Editing a nanobody against a DUF3168 domain-containing protein

The starting design is a 118-residue nanobody that sits against helices and loops of a DUF3168 domain-containing protein from Alphaproteobacteria. All structures and binding effects described here are computed predictions, not laboratory measurements.

Target: MTSLVVYDAVRSRIETQWTATPIAWPNEPLTLPVEGTAGFDGCFVALEFDGRLFGQASIGAPDDQRWDEAGTVWAHVMAPAGSGERVQRGHAVAFVDLFRGQEIGAIEFQDCEIGPGGPDEDGSWWRISVRIEFTRQA

Starting design: ELQLVESGGGLVQAGGSLTVSCAASGFTFRISNMGWSRQAPGKERELVAYIDITGTTEYEDTVKGRFTISRDNAKNTLYLQMNSLKPEDTAMYYCARIDFTLGGRYYWGQGTQVTVSG

In silico complex, binder last:
Amino acid sequence: MTSLVVYDAVRSRIETQWTATPIAWPNEPLTLPVEGTAGFDGCFVALEFDGRLFGQASIGAPDDQRWDEAGTVWAHVMAPAGSGERVQRGHAVAFVDLFRGQEIGAIEFQDCEIGPGGPDEDGSWWRISVRIEFTRQA
Amino acid sequence: ELQLVESGGGLVQAGGSLTVSCAASGFTFRISNMGWSRQAPGKERELVAYIDITGTTEYEDTVKGRFTISRDNAKNTLYLQMNSLKPEDTAMYYCARIDFTLGGRYYWGQGTQVTVSG
Repeated sequence: MTSLVVYDAVRSRIETQWTATPIAWPNEPLTLPVEGTAGFDGCFVALEFDGRLFGQASIGAPDDQRWDEAGTVWAHVMAPAGSGERVQRGHAVAFVDLFRGQEIGAIEFQDCEIGPGGPDEDGSWWRISVRIEFTRQA
Repeated sequence: ELQLVESGGGLVQAGGSLTVSCAASGFTFRISNMGWSRQAPGKERELVAYIDITGTTEYEDTVKGRFTISRDNAKNTLYLQMNSLKPEDTAMYYCARIDFTLGGRYYWGQGTQVTVSG
């Protein structure tokens, strides 16, 4: 479970910098542009947070008296099924660029990976998941 | 803070050419969808050209073939090259950052006036 510090920092960066698609935040309603909105390609990004805290004994850090946090922010780039992947992968790359090599306070964003595409559970959406790894020393 | 500053407008004879530009700051330009809108006197503002983060462009039908939108991500600058200008192209031209996170909102600059005389 990602800490509130990480959740708030990631959310703030997305809210201040990302405008390319609607964002589906966990357990919040999603608002899509009206059909036919100029320039809208039908894509959105759904966010998922995963992480855990480690004590010094858990990771063996010899001089560190603090808790470490490591985890993943998942950005699932969703497009209507049958749309092709080109536009969708453009969004995935841009989302990687938002975090790649960034530090926000004590949070370091590590490797980013763009996964293979695949259908969602009911087949209405094609999903390309971006995996953004982070560490934080609390 | 977000800033969009248009420049390059002016008076041009019909058939002439003009390039307007937009200096952007206060946001990450290279991952923003951008466009040009215009508003003629007594008319509603309309999006005339759009460029996404991959460089893919889209144009309103009446300017297609005459207008070219482009971006320079290294300079945070958006351009609109306007050729074969007509009197009906007379309008205030606005740089736009297009925000799809809340149902499609546009952030505008102050605009630059383009006047095409016949």

Numbering runs sequentially along each chain, not by an antibody scheme. In the first binding loop, CDR1, Thr28 and Asn33 hydrogen-bond to target Gln17 and Ala20 respectively, while Ile31 rests on target Trp18, Ala94 and Leu98. CDR2 reaches target Gly39, Arg86 and His91, and CDR3 lies along target Gln17 to Thr21. Each design below is compared with the parent sequence, meaning the best one so far.

1. Which better describes the T28I and N33H variant: a stronger predicted binder than the start, or a weaker one? Result: A much stronger one, and it becomes the parent sequence. Binder Ile28 keeps the backbone hydrogen bond to target Gln17 and trades threonine's side-chain bond for packing. Binder His33 bonds to the backbone of target Ala20, as asparagine does, and also rests against it. Both edits plausibly bury more surface, though their shares cannot be separated.

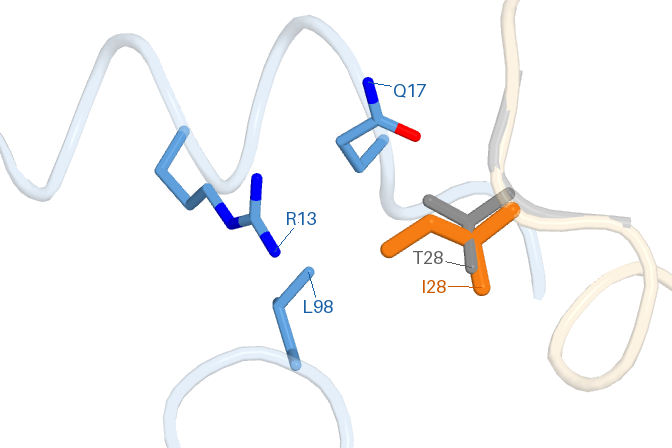
T28I near target Arg13, Gln17 and Leu98, with the old side chain gray, the new one orange and target residues blue. Only one of the repeated predictions is pictured each time, with dashes for its possible hydrogen bonds; only those that persist from model to model count as bonds in the text.

2. If R30E and Y50W are made, would you expect a stronger or weaker binder? Result: Far weaker in the prediction, so neither is kept. In the parent, binder Arg30 forms a salt bridge with target Asp97, and binder Tyr50 touches target Gly39 and bonds to its backbone. The variant cannot be placed reliably. Glutamate may repel the aspartate, and tryptophan lacks tyrosine's hydroxyl.

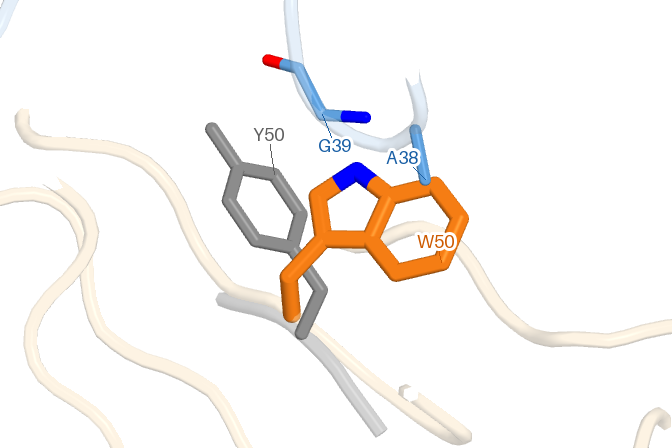
Y50W beside target Ala38 and Gly39.

3. Do I53L and I98R make the modelled binder stick better? Result: Yes, predicted binding improves, and both join the parent sequence. Binder Ile53 meets only target His91, whereas leucine, branching farther from the backbone, also reaches Gly90 and Ala94 on that helix. Binder Arg98 retains a backbone bond to target Thr19 and adds a hydrogen bond to the backbone of target Ala38. These gains apparently outweigh binder Thr101 losing touch with target Thr19.

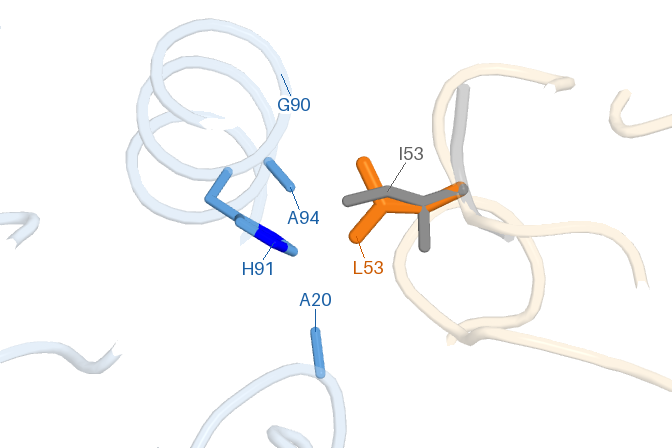
I53L among target Ala20, Gly90, His91 and Ala94.

4. Suppose someone swaps in E58D and T101A. Is that an upgrade for predicted binding? Result: No, a downgrade, and the parent stands. Binder Glu58 only grazes target Gly39, and the shorter aspartate makes no lasting contact. Binder Ala101 gains a backbone-to-backbone bond with target Thr21 but gives up threonine's packing on target Trp18, while binder Leu53 slips off target His91. The new bond may not repay the lost packing.

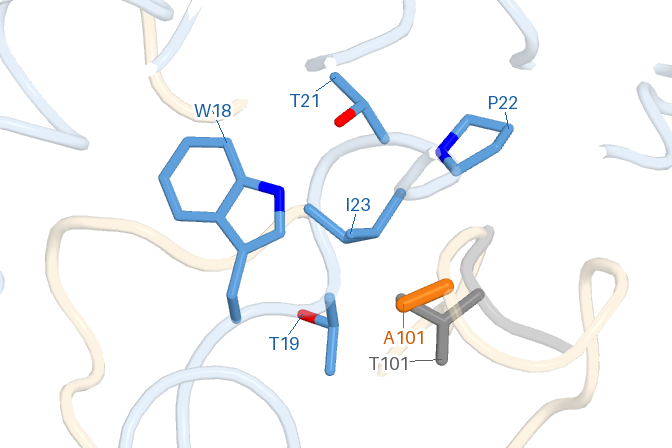
T101A near target Trp18, Thr19 and Thr21.

5. If you try F27Y and D99G, what do you anticipate for binding? Result: A large predicted decline, so both are dropped. In the parent, binder Phe27 brushes target Gln17 and binder Asp99 leans on target Thr19. Such modest contacts hardly explain why the variant has no dependable pose. Glycine might loosen CDR3, or the added hydroxyl might disturb CDR1.

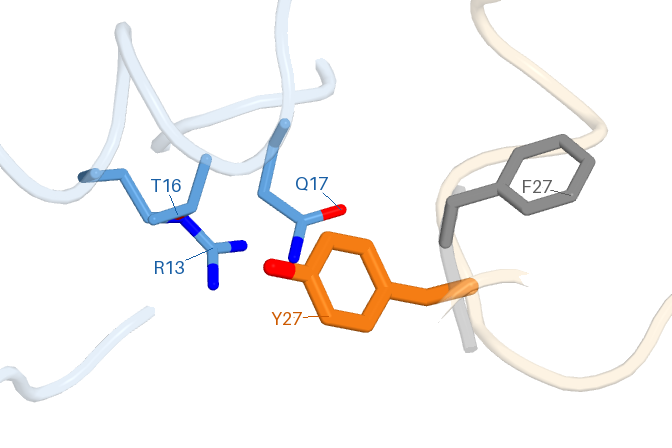
F27Y laid onto the earlier design's pose, near target Arg13, Thr16 and Gln17.

6. Is the H33T and L53F variant better described as a stronger or a weaker binder than the parent sequence? Result: A far weaker one, as computed, and it is discarded. The parent's His33 grips target Ala20 and its Leu53 fits against target Gly90, His91 and Ala94, but no convincing arrangement emerges for the variant. Threonine may be too short to replace histidine's hydrogen bond, and phenylalanine too bulky for the helix surface.

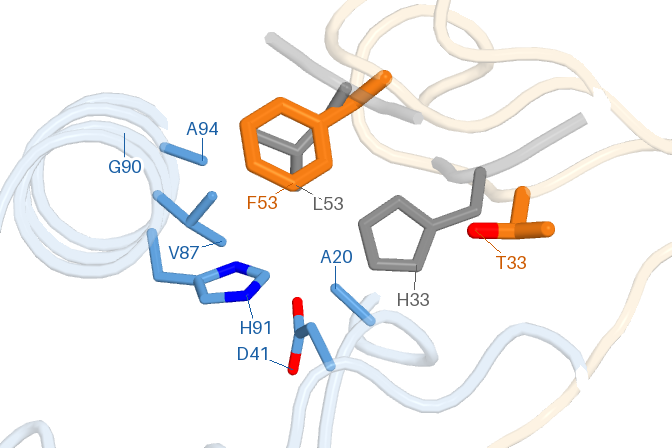
L53F and H33T with target Ala20, Gly90, His91 and Ala94.

7. With I31V and L53Q made, would you call the binder stronger or weaker? Result: Much weaker by prediction, leaving the parent unchanged. Binder Ile31 and Leu53 cover adjoining, largely nonpolar patches that share target Ala94. Valine removes a carbon from one contact and glutamine brings a polar amide to the other, which could be why the variant finds no clear seat.

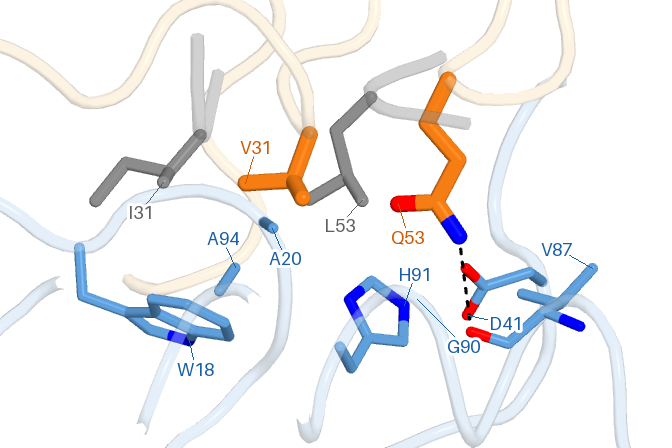
I31V and L53Q with target Trp18, Gly90, His91 and Ala94.

8. Do R30Y and L53F help the binder hold the target? Result: No, they make predicted binding far worse and are not kept. Tyrosine cannot reproduce binder Arg30's salt bridge to target Asp97, and phenylalanine may crowd the spot near target Gly90 that binder Leu53 fills. Both designs carrying L53F lack a trustworthy pose, which casts suspicion on that edit without isolating it.

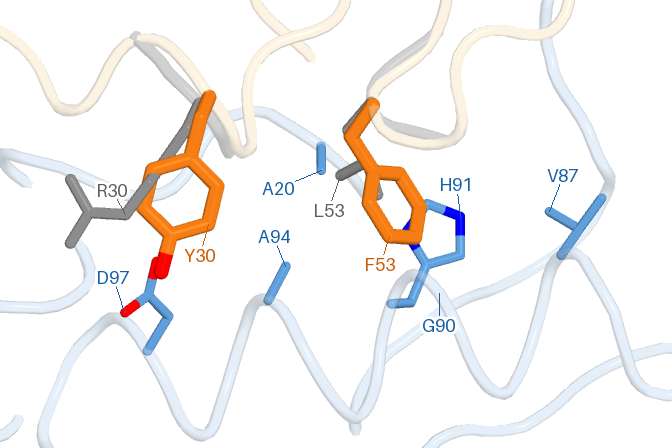
L53F and R30Y laid onto the earlier design's pose, near target Gly90, His91, Ala94 and Asp97.

9. Would swapping in H33N and T101A be an upgrade? Result: No, a predicted downgrade, so the parent stays. Binder Asn33 only skims target Ala20, where histidine both bonds and packs. As in design 4, binder Ala101 exchanges contact with target Trp18 for a backbone bond to target Thr21, and binder Leu53 leaves target His91. The repetition suggests a cost from T101A, though its partner edits may contribute.

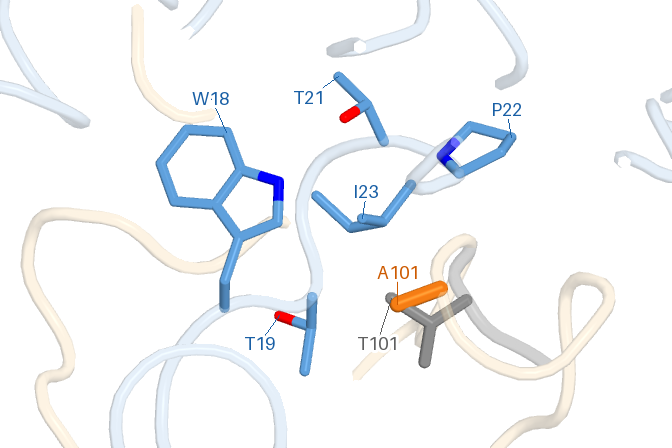
T101A beside target Trp18, Thr21 and Ile23.

10. What outcome would you anticipate from H33I and G103L? Result: A steep decline in computed binding, and neither is retained. Binder Leu103 spreads over target Thr31, Leu32 and Pro33, where glycine scarcely reaches the proline. However, binder Ile33 packs against target Ala20 without histidine's hydrogen bond, and binder Arg30 loses its packing on target Asp97. Added contact at the edge does not seem to offset these losses.

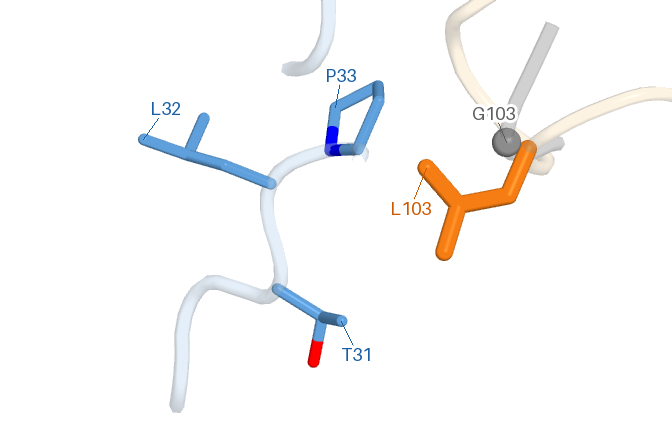
G103L with target Thr31, Leu32 and Pro33.

11. Which fits the R97Q and D99S variant: stronger than the parent sequence, or weaker? Result: Far weaker in the model, and it is set aside. Both binder positions still touch target Thr19, but arginine's hydrogen bond to the target Gln17 backbone disappears, as does binder Arg98's backbone bond to Thr19. Binder Tyr50 and Thr101 gain bonds to the backbones of target Gly39 and Trp18, apparently poor substitutes.

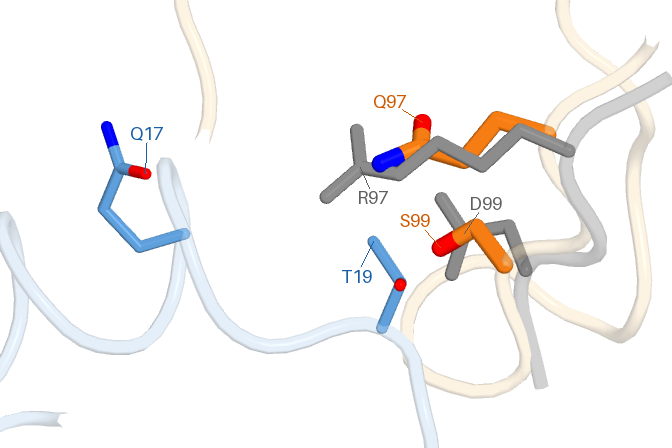
R97Q and D99S with target Gln17 and Thr19.

12. If L53D and T54Y are made, is the binder likely to be stronger or weaker? Result: It is predicted to be much weaker, so the parent remains. Binder Leu53 ordinarily lies on the helix around target His91, and binder Thr54 hydrogen-bonds to target Arg86. The variant's placement is uncertain. Burying aspartate's charge is probably costly, and tyrosine may be too long to preserve threonine's bond.

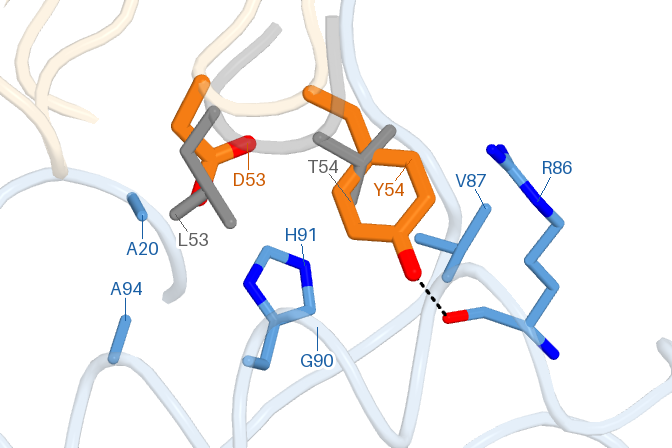
T54Y and L53D near target Arg86, Gly90, His91 and Ala94.

13. In your view, do R98V and T101R make the binder stick better? Result: No, predicted binding stays roughly where it was, and the parent is kept. Binder Val98 preserves the backbone bond to target Thr19 but loses the bond to target Ala38. Binder Arg101 replaces threonine's packing on target Trp18 with bonds to the backbones of target Glu15 and Trp18, and lies against target Glu15 and Ile23. Binder Tyr50 gains a bond to target Gly39, while binder Leu53 loses target His91. Gains and losses seem to cancel.

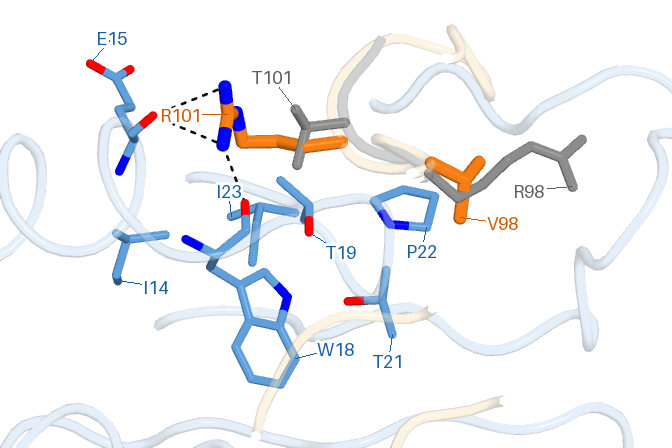
T101R and R98V with target Glu15, Trp18, Thr19 and Ile23.

14. Suppose I31L and R98T go in. Is that an upgrade? Result: No, a large predicted downgrade, and both are dropped. Binder Leu31 keeps target Ala94 and Leu98 but contacts target Asp97 instead of Trp18. Binder Thr98 loses both of arginine's hydrogen bonds. Binder Ile28, Arg30 and Leu53 also shed contacts, suggesting a wider shift that new bonds from binder Tyr50 and Tyr106 to target Gly39 and Ala38 cannot repair.

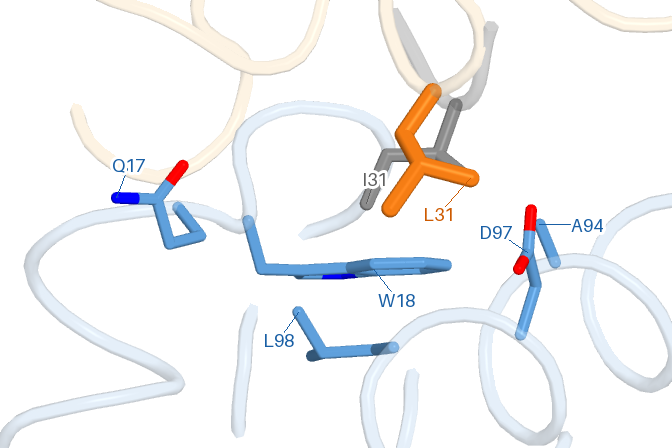
I31L among target Trp18, Ala94, Asp97 and Leu98.

15. If you try R30H and L102R, what do you expect for binding? Result: A predicted improvement, and both enter the parent sequence. Binder His30 still packs against target Asp97, with a hydrogen bond replacing arginine's salt bridge, so that charge pair appears dispensable. Binder position 102 makes no persistent contact as either leucine or arginine. The contacts do not show which edit brings the gain.

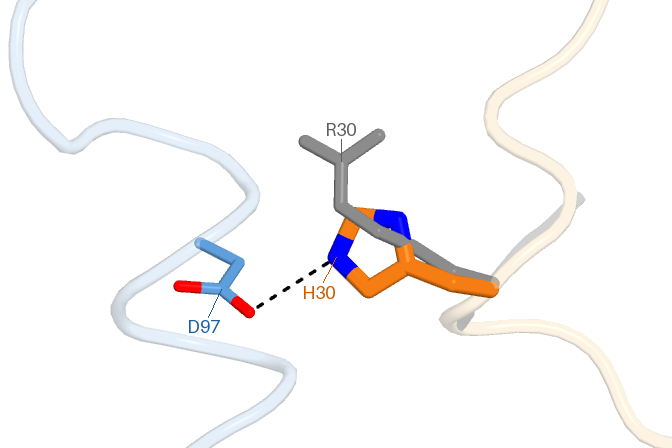
R30H beside target Asp97.

16. Is the F27S and R97K variant a stronger or a weaker binder than the parent sequence? Result: A far weaker one in the prediction, so it is not kept. The nanobody docks differently. Binder Ser27 lacks phenylalanine's faint touch on target Gln17, and binder Lys97 pairs with target Glu121 instead of meeting target Gln17 and Thr19 as arginine does. Positive charge alone may not replace arginine, or losing the aromatic ring may reshape CDR1.

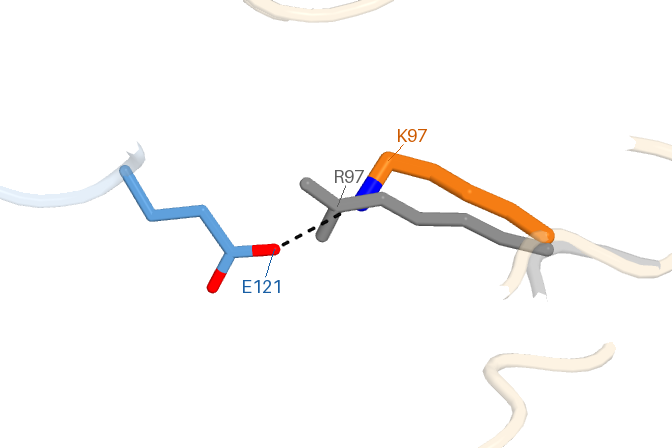
R97K with target Glu121, the old binder laid onto the new pose.

17. With F27W and F100V made, would you call the binder stronger or weaker? Result: Far weaker, as modelled, and the parent stands. Binder Phe100 pairs its backbone with target Thr19 and nestles against target Ala20, Thr21 and Phe40, while binder Phe27 hardly meets the target. The variant has no reliable pose. Valine probably cannot fill the ring's space, although the larger tryptophan may also interfere.

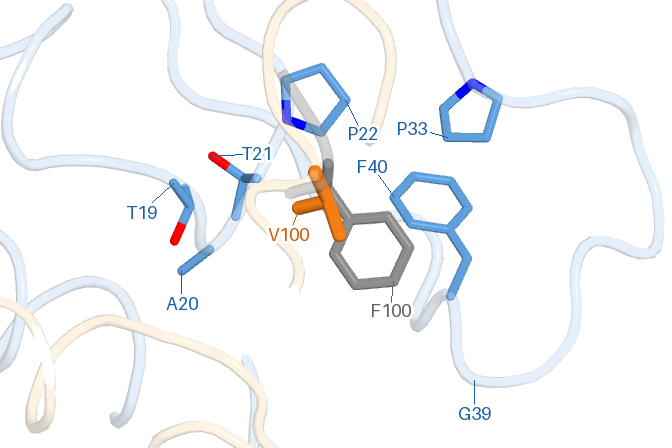
F100V laid onto the earlier design's pose, near target Thr19, Ala20, Thr21 and Phe40.

The best design overall comes from design 15 and carries T28I, R30H, N33H, I53L, I98R and L102R. It is predicted to bind far better than the start, with a confidently modelled interface.

Final design: ELQLVESGGGLVQAGGSLTVSCAASGFIFHISHMGWSRQAPGKERELVAYIDLTGTTEYEDTVKGRFTISRDNAKNTLYLQMNSLKPEDTAMYYCARRDFTRGGRYYWGQGTQVTVSG

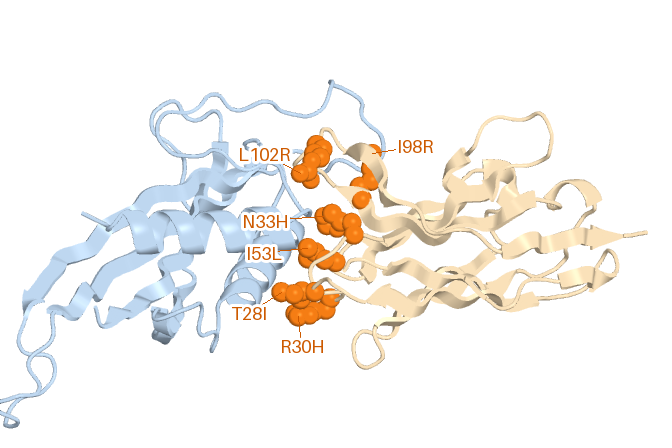
The whole final complex, with the target pale blue, the binder pale orange and side chains that differ from the start as orange spheres.

Because the edits come in pairs, preferences at single positions are inferences. Along target Gln17 to Thr21, the predictions favor hydrogen bonds involving the backbone, supported by packing. That means isoleucine at binder position 28, histidine at 33, arginine at 97 and an aromatic ring at 100, with binder Asp99 and Thr101 alongside. Binder Arg98 adds a link to target Ala38, though valine there does about as well when paired with arginine at 101.

On the neighboring target helix, the predictions favor closely fitting aliphatic side chains flanked by polar ones. Binder Ile31 and Leu53 cover the surface around target Ala94, binder His30 bonds to target Asp97, and the small hydroxyl side chains of binder Thr54 and Thr56 engage target Arg86.

The predictions disfavor designs that put polar, charged or aromatic residues at binder position 53, alter its Ile31, His33 or Arg97, shrink its Phe100 or Thr101, or face target Asp97 with an acid. Designs replacing binder Phe27 or Asp99 also fare badly despite those residues' modest contacts, so a light touch on the target is no assurance that a position is free to change.